# Side-chain chemistry at a nanobody interface with tag-77

A helical surface that mixes charged, polar and hydrophobic side chains poses a difficult problem: a binder must cover the nonpolar groups while replacing the water it strips from the polar ones. The site studied here was such a surface, on the FYVE, RhoGEF and PH domain-containing protein tag-77 of Caenorhabditis elegans.

Target sequence: KLHYAAVEFLKVQNNYVQYLKEMAVLYPEYMERFGKRVGRDLLASHNGHENVVLQIKKIMVQILPIHEMLLKEIDKVCSNWDSRYPNMSKTIGTFADFLKCCQPFLDNKADFLNKLLQLRNEDKEFDEATYMFETEVFKRGKKGAVIQQLDQVHQNFMRYKLLMLRYSEYLIDDCDEKEKAQEAIQKLENVTQAVNQK

Starting nanobody (VHH, 119 residues): DVQLVESGGGLVQPGGSLRLSCVASGFTFSDYAMGWVRQAPGKGLEWVSDIKVGGDTYYADSVEGRFAISRDNAKNTLYLQMNRLKPEDTAVYYCALGFYPKEEQFDYAGQGTQVTVSS

All structures and effects on binding were computed, not measured, and may be mistaken. Each mutant was built from the current lead, the best design at that point, and compared with it. Residues were numbered sequentially along each chain, not by an antibody scheme.

## D31->L and E104->F

Together, D31->L and E104->F were expected to hurt binding. Both exchanged a carboxylate for a hydrophobic group, but neither the start nor the mutant could be placed reliably on the target, so no contacts explained the result. The starting design remained the current lead.

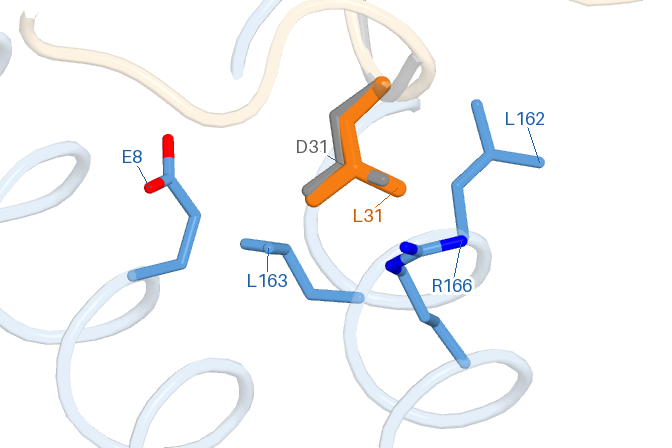
D31->L is shown with the old binder overlaid on the new pose, the old side chain gray, the new one orange and target E8, L162, L163 and R166 blue. Dashes in these pictures mark polar contacts in a single prediction; only those that persist from model to model count as bonds in the text.

## V53->Y and E104->Q

The mutant carrying V53->Y and E104->Q was predicted to bind far more tightly. It adopted a credible pose in which binder Y53 lay against target H154 and N196 and hydrogen-bonded to the N196 backbone, while binder Q104 made no lasting contact. Tyrosine's ring and hydroxyl plausibly supplied what valine could not, although the effects of the mutations were not separated. Both were carried forward.

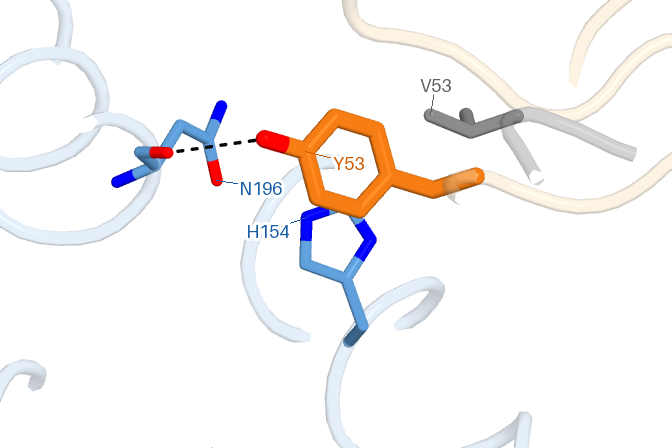
V53->Y is shown beside target H154 and N196.

## F99->R

F99->R gave a large predicted loss. Binder F99 had only grazed target Q155, yet with arginine the nanobody had no dependable pose. The ring may have supported the binding loop in a way that a flexible, charged side chain could not.

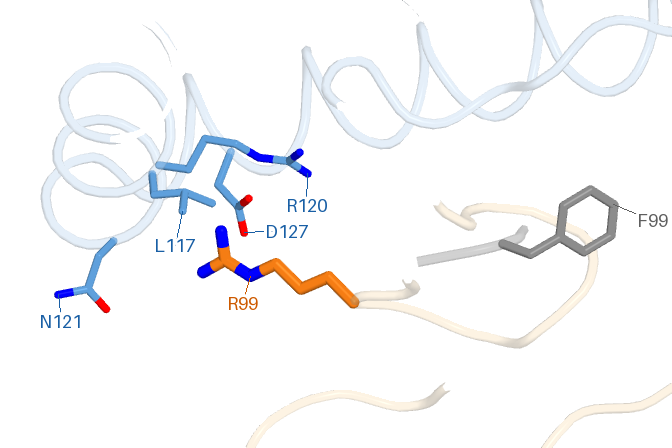
F99->R is shown with target L117, R120, N121 and D127, the old binder overlaid on the new pose.

## Q104->E and D107->S

With Q104->E and D107->S, the nanobody was expected to be a much weaker binder. Binder D107 had rested against target R159 and L162, forming a salt bridge with R159 and a backbone hydrogen bond to R166, whereas binder Q104 had no regular partner. The mutant's placement was uncertain. Losing the salt bridge was a plausible cause, but the restored charge at binder position 104 could also have contributed.

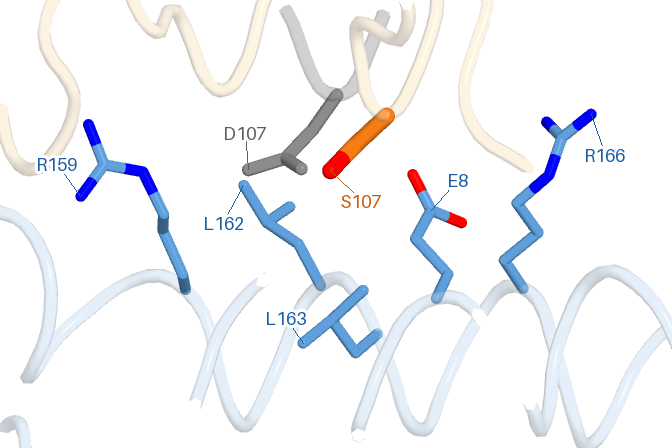
D107->S is shown among target E8, R159, L162, L163 and R166.

## Y58->K

Y58->K was expected to hurt considerably. Binder Y58 had packed against target Q148 and hydrogen-bonded to D151. Lysine might in principle have paired with that aspartate, but no convincing pose emerged, suggesting that tyrosine's shape and hydroxyl suited the spot better than a positive charge.

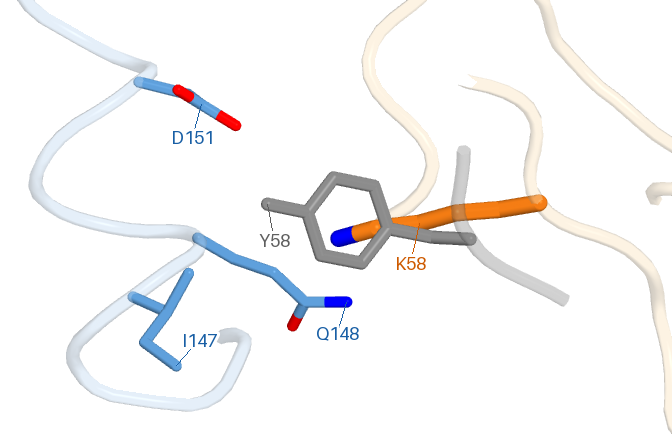
Y58->K is shown near target I147, Q148 and D151.

## F99->W

F99->W produced a predicted gain. Where phenylalanine had brushed target Q155, binder W99 made a backbone hydrogen bond to it. Since that bond did not involve the indole, the larger ring probably acted indirectly, perhaps by settling the loop. This mutant became the current lead.

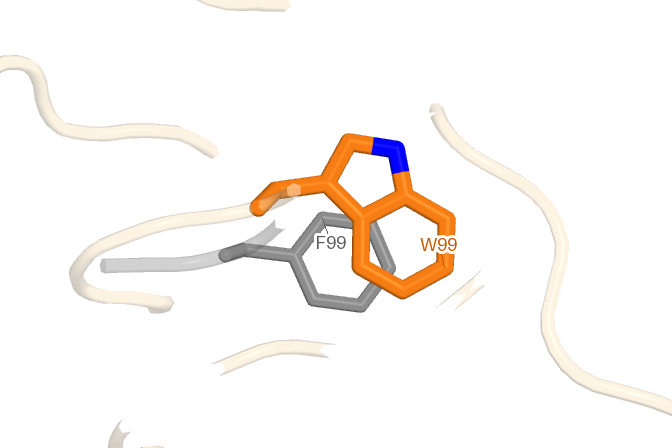
F99->W is shown with no target residue close enough to be drawn.

## D107->Q

The D107->Q mutant was predicted to bind far more weakly. Binder D107 had sat near the like charge of target E8 but had also formed the salt bridge with R159, and neutral glutamine left the pose unresolved. The attraction apparently outweighed any repulsion.

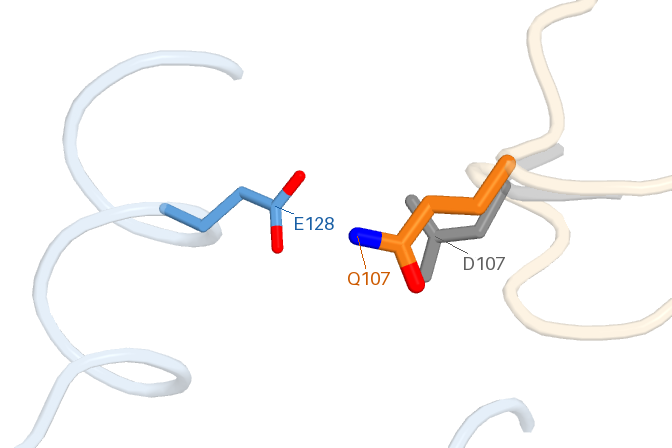
D107->Q is shown with target E128, the old binder overlaid on the new pose.

## Y32->N

Y32->N led to a steep predicted loss. Binder Y32 had covered target M158 and L162, and the mutant could not be positioned with confidence. A short polar amide was probably a poor substitute for a broad ring on this hydrophobic patch.

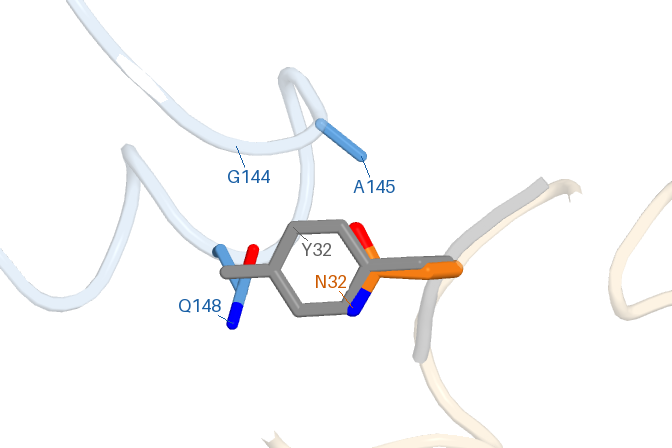
Y32->N is shown with target G144, A145 and Q148, the old binder overlaid on the new pose.

## K102->H

K102->H left predicted binding essentially unchanged. Binder K102 had formed a salt bridge with target E22 and leaned on F138, whereas histidine only skimmed N15, Y19, E22, Q149 and Q152. Elsewhere, binder Y32 gained a hydrogen bond to target K161 and binder P101 met target R140, while binder Y100, E103 and D107 lost some packing. These shifts may have cancelled out, and the current lead kept its lysine.

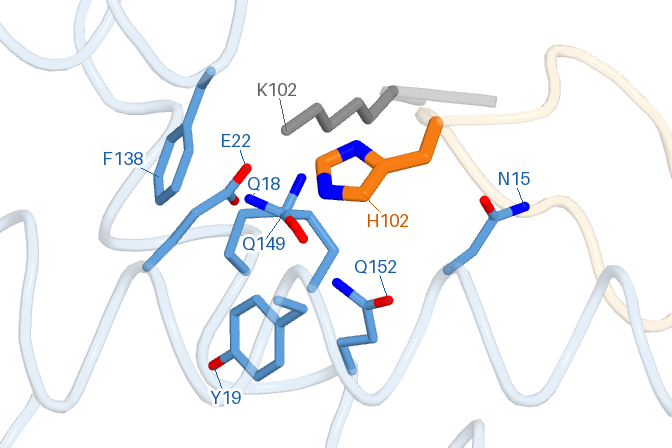
K102->H is shown among target N15, Y19, E22, F138, Q149 and Q152.

## K102->R

K102->R was expected to help. Arginine preserved the salt bridge with target E22 and packed against Q18 instead of F138. Binder D31 also gained a hydrogen bond to target N196 and binder K52 settled against target Q155, although binder E103 lost its hydrogen bond to target N15. The longer cation may have seated the whole interface better, and it was carried forward.

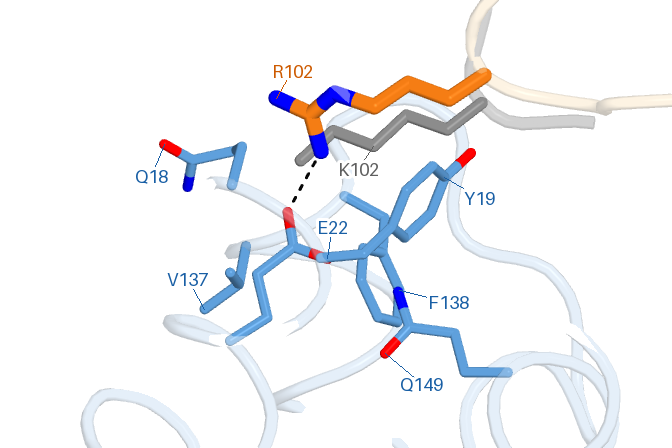
K102->R is shown beside target Q18, Y19, E22 and F138.

## P101->F

After P101->F, the nanobody was expected to be a far weaker binder. Binder P101 had made only glancing contact with target Q152, too little to explain why the mutant lacked a reliable pose. Proline's restricted backbone may have held the loop in shape.

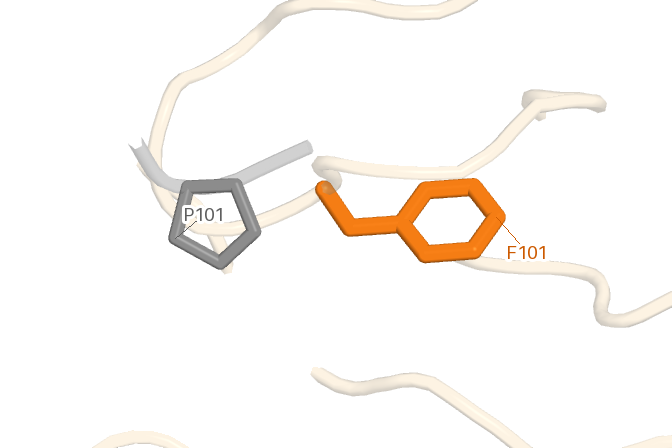
P101->F is shown with the old binder overlaid on the new pose and no target residue near enough to draw.

## D31->N

For D31->N, the predicted loss was large. Binder D31 had packed against target M158 and hydrogen-bonded to N196, whereas asparagine lightly touched these residues, E189 and Q193. Binder K52 also lost its hydrogen bond to target Q155, and new bonds, such as binder T28 to target E189, apparently did not compensate. Because aspartate and asparagine are similar in size, charge or hydrogen-bonding pattern probably made the difference.

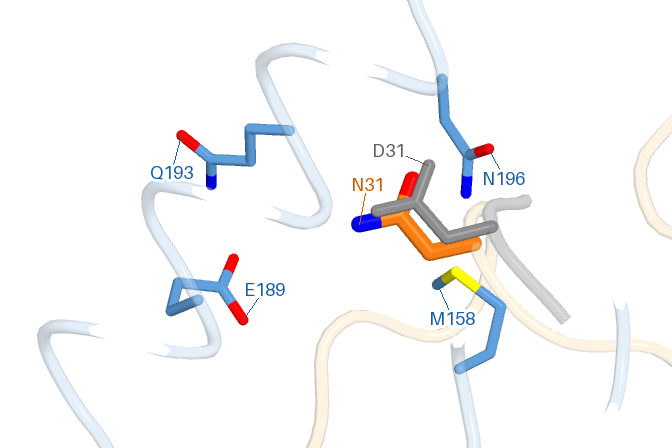
D31->N is shown near target M158, E189, Q193 and N196.

## D107->W

D107->W was expected to hurt severely. Tryptophan could not reproduce the salt bridge from binder D107 to target R159, and no trustworthy pose remained. Taken with the serine and glutamine mutants, this suggested that neither polarity nor bulk could replace the carboxylate.

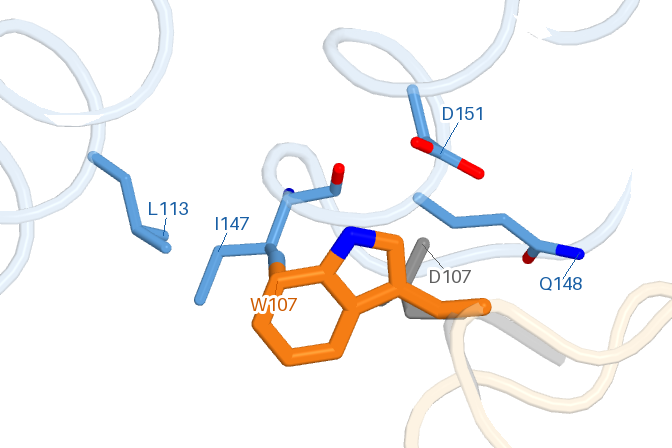
D107->W is shown with target L113, I147, Q148 and D151, the old binder overlaid on the new pose.

## W99->Q

With W99->Q, the nanobody was predicted to bind much more weakly. Glutamine could in principle have kept the backbone hydrogen bond from binder W99 to target Q155, but the pose became uncertain. As with arginine, the absence of an aromatic ring seemed the likeliest cause.

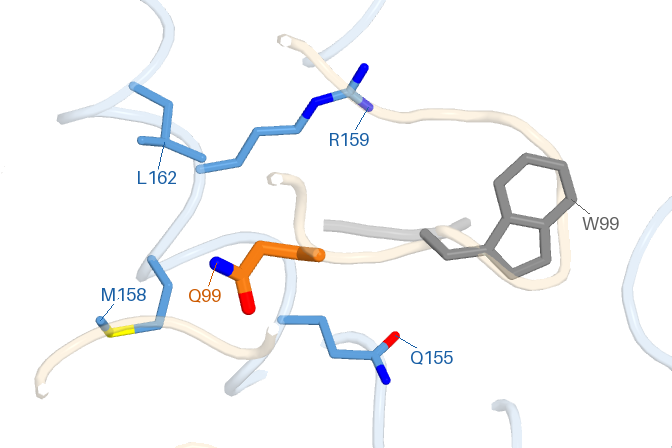
W99->Q is shown with target Q155, M158, R159 and L162, the old binder overlaid on the new pose.

## The design carrying V53->Y, F99->W, K102->R and E104->Q

The best design overall was the lead established by K102->R. It was expected to be a far stronger binder than the start, although its interface was modelled with only moderate confidence.

Final sequence: DVQLVESGGGLVQPGGSLRLSCVASGFTFSDYAMGWVRQAPGKGLEWVSDIKYGGDTYYADSVEGRFAISRDNAKNTLYLQMNRLKPEDTAVYYCALGWYPREQQFDYAGQGTQVTVSS

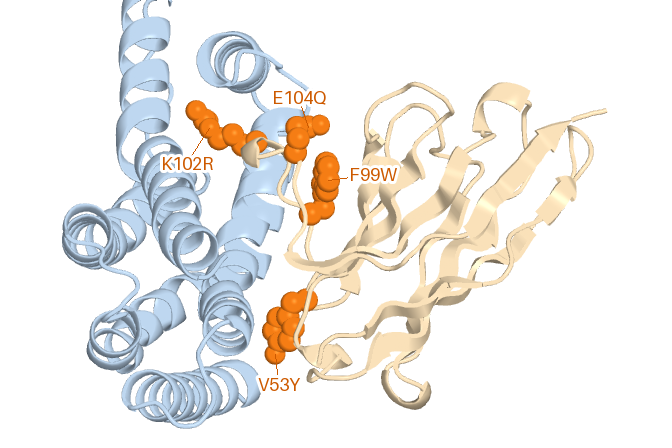
The final complex is shown with the target pale blue, the binder pale orange and the side chains that differ from the start as orange spheres.

## What the predictions favored

The predictions favored tyrosine at binder position 32 over target M158 and L162, and at 58 against target Q148 and D151. Binder Y53 suited target H154 and N196, though it was tested only alongside E104->Q. Among charged binder residues, the preferences were aspartate at 107 facing target R159, aspartate at 31 near target N196, and arginine at 102 opposite target E22. Salt bridges from binder D56 to target K109 and binder E103 to target R159 appeared in the final model but went untested.

Within the binder's long loop, the predictions favored an aromatic residue at 99, preferably tryptophan, and proline at 101, possibly for structural support. They argued against neutralizing binder D31 or D107, exchanging the rings at 32, 58 or 99 for polar or charged side chains, and assuming that a residue with little target contact was free to change.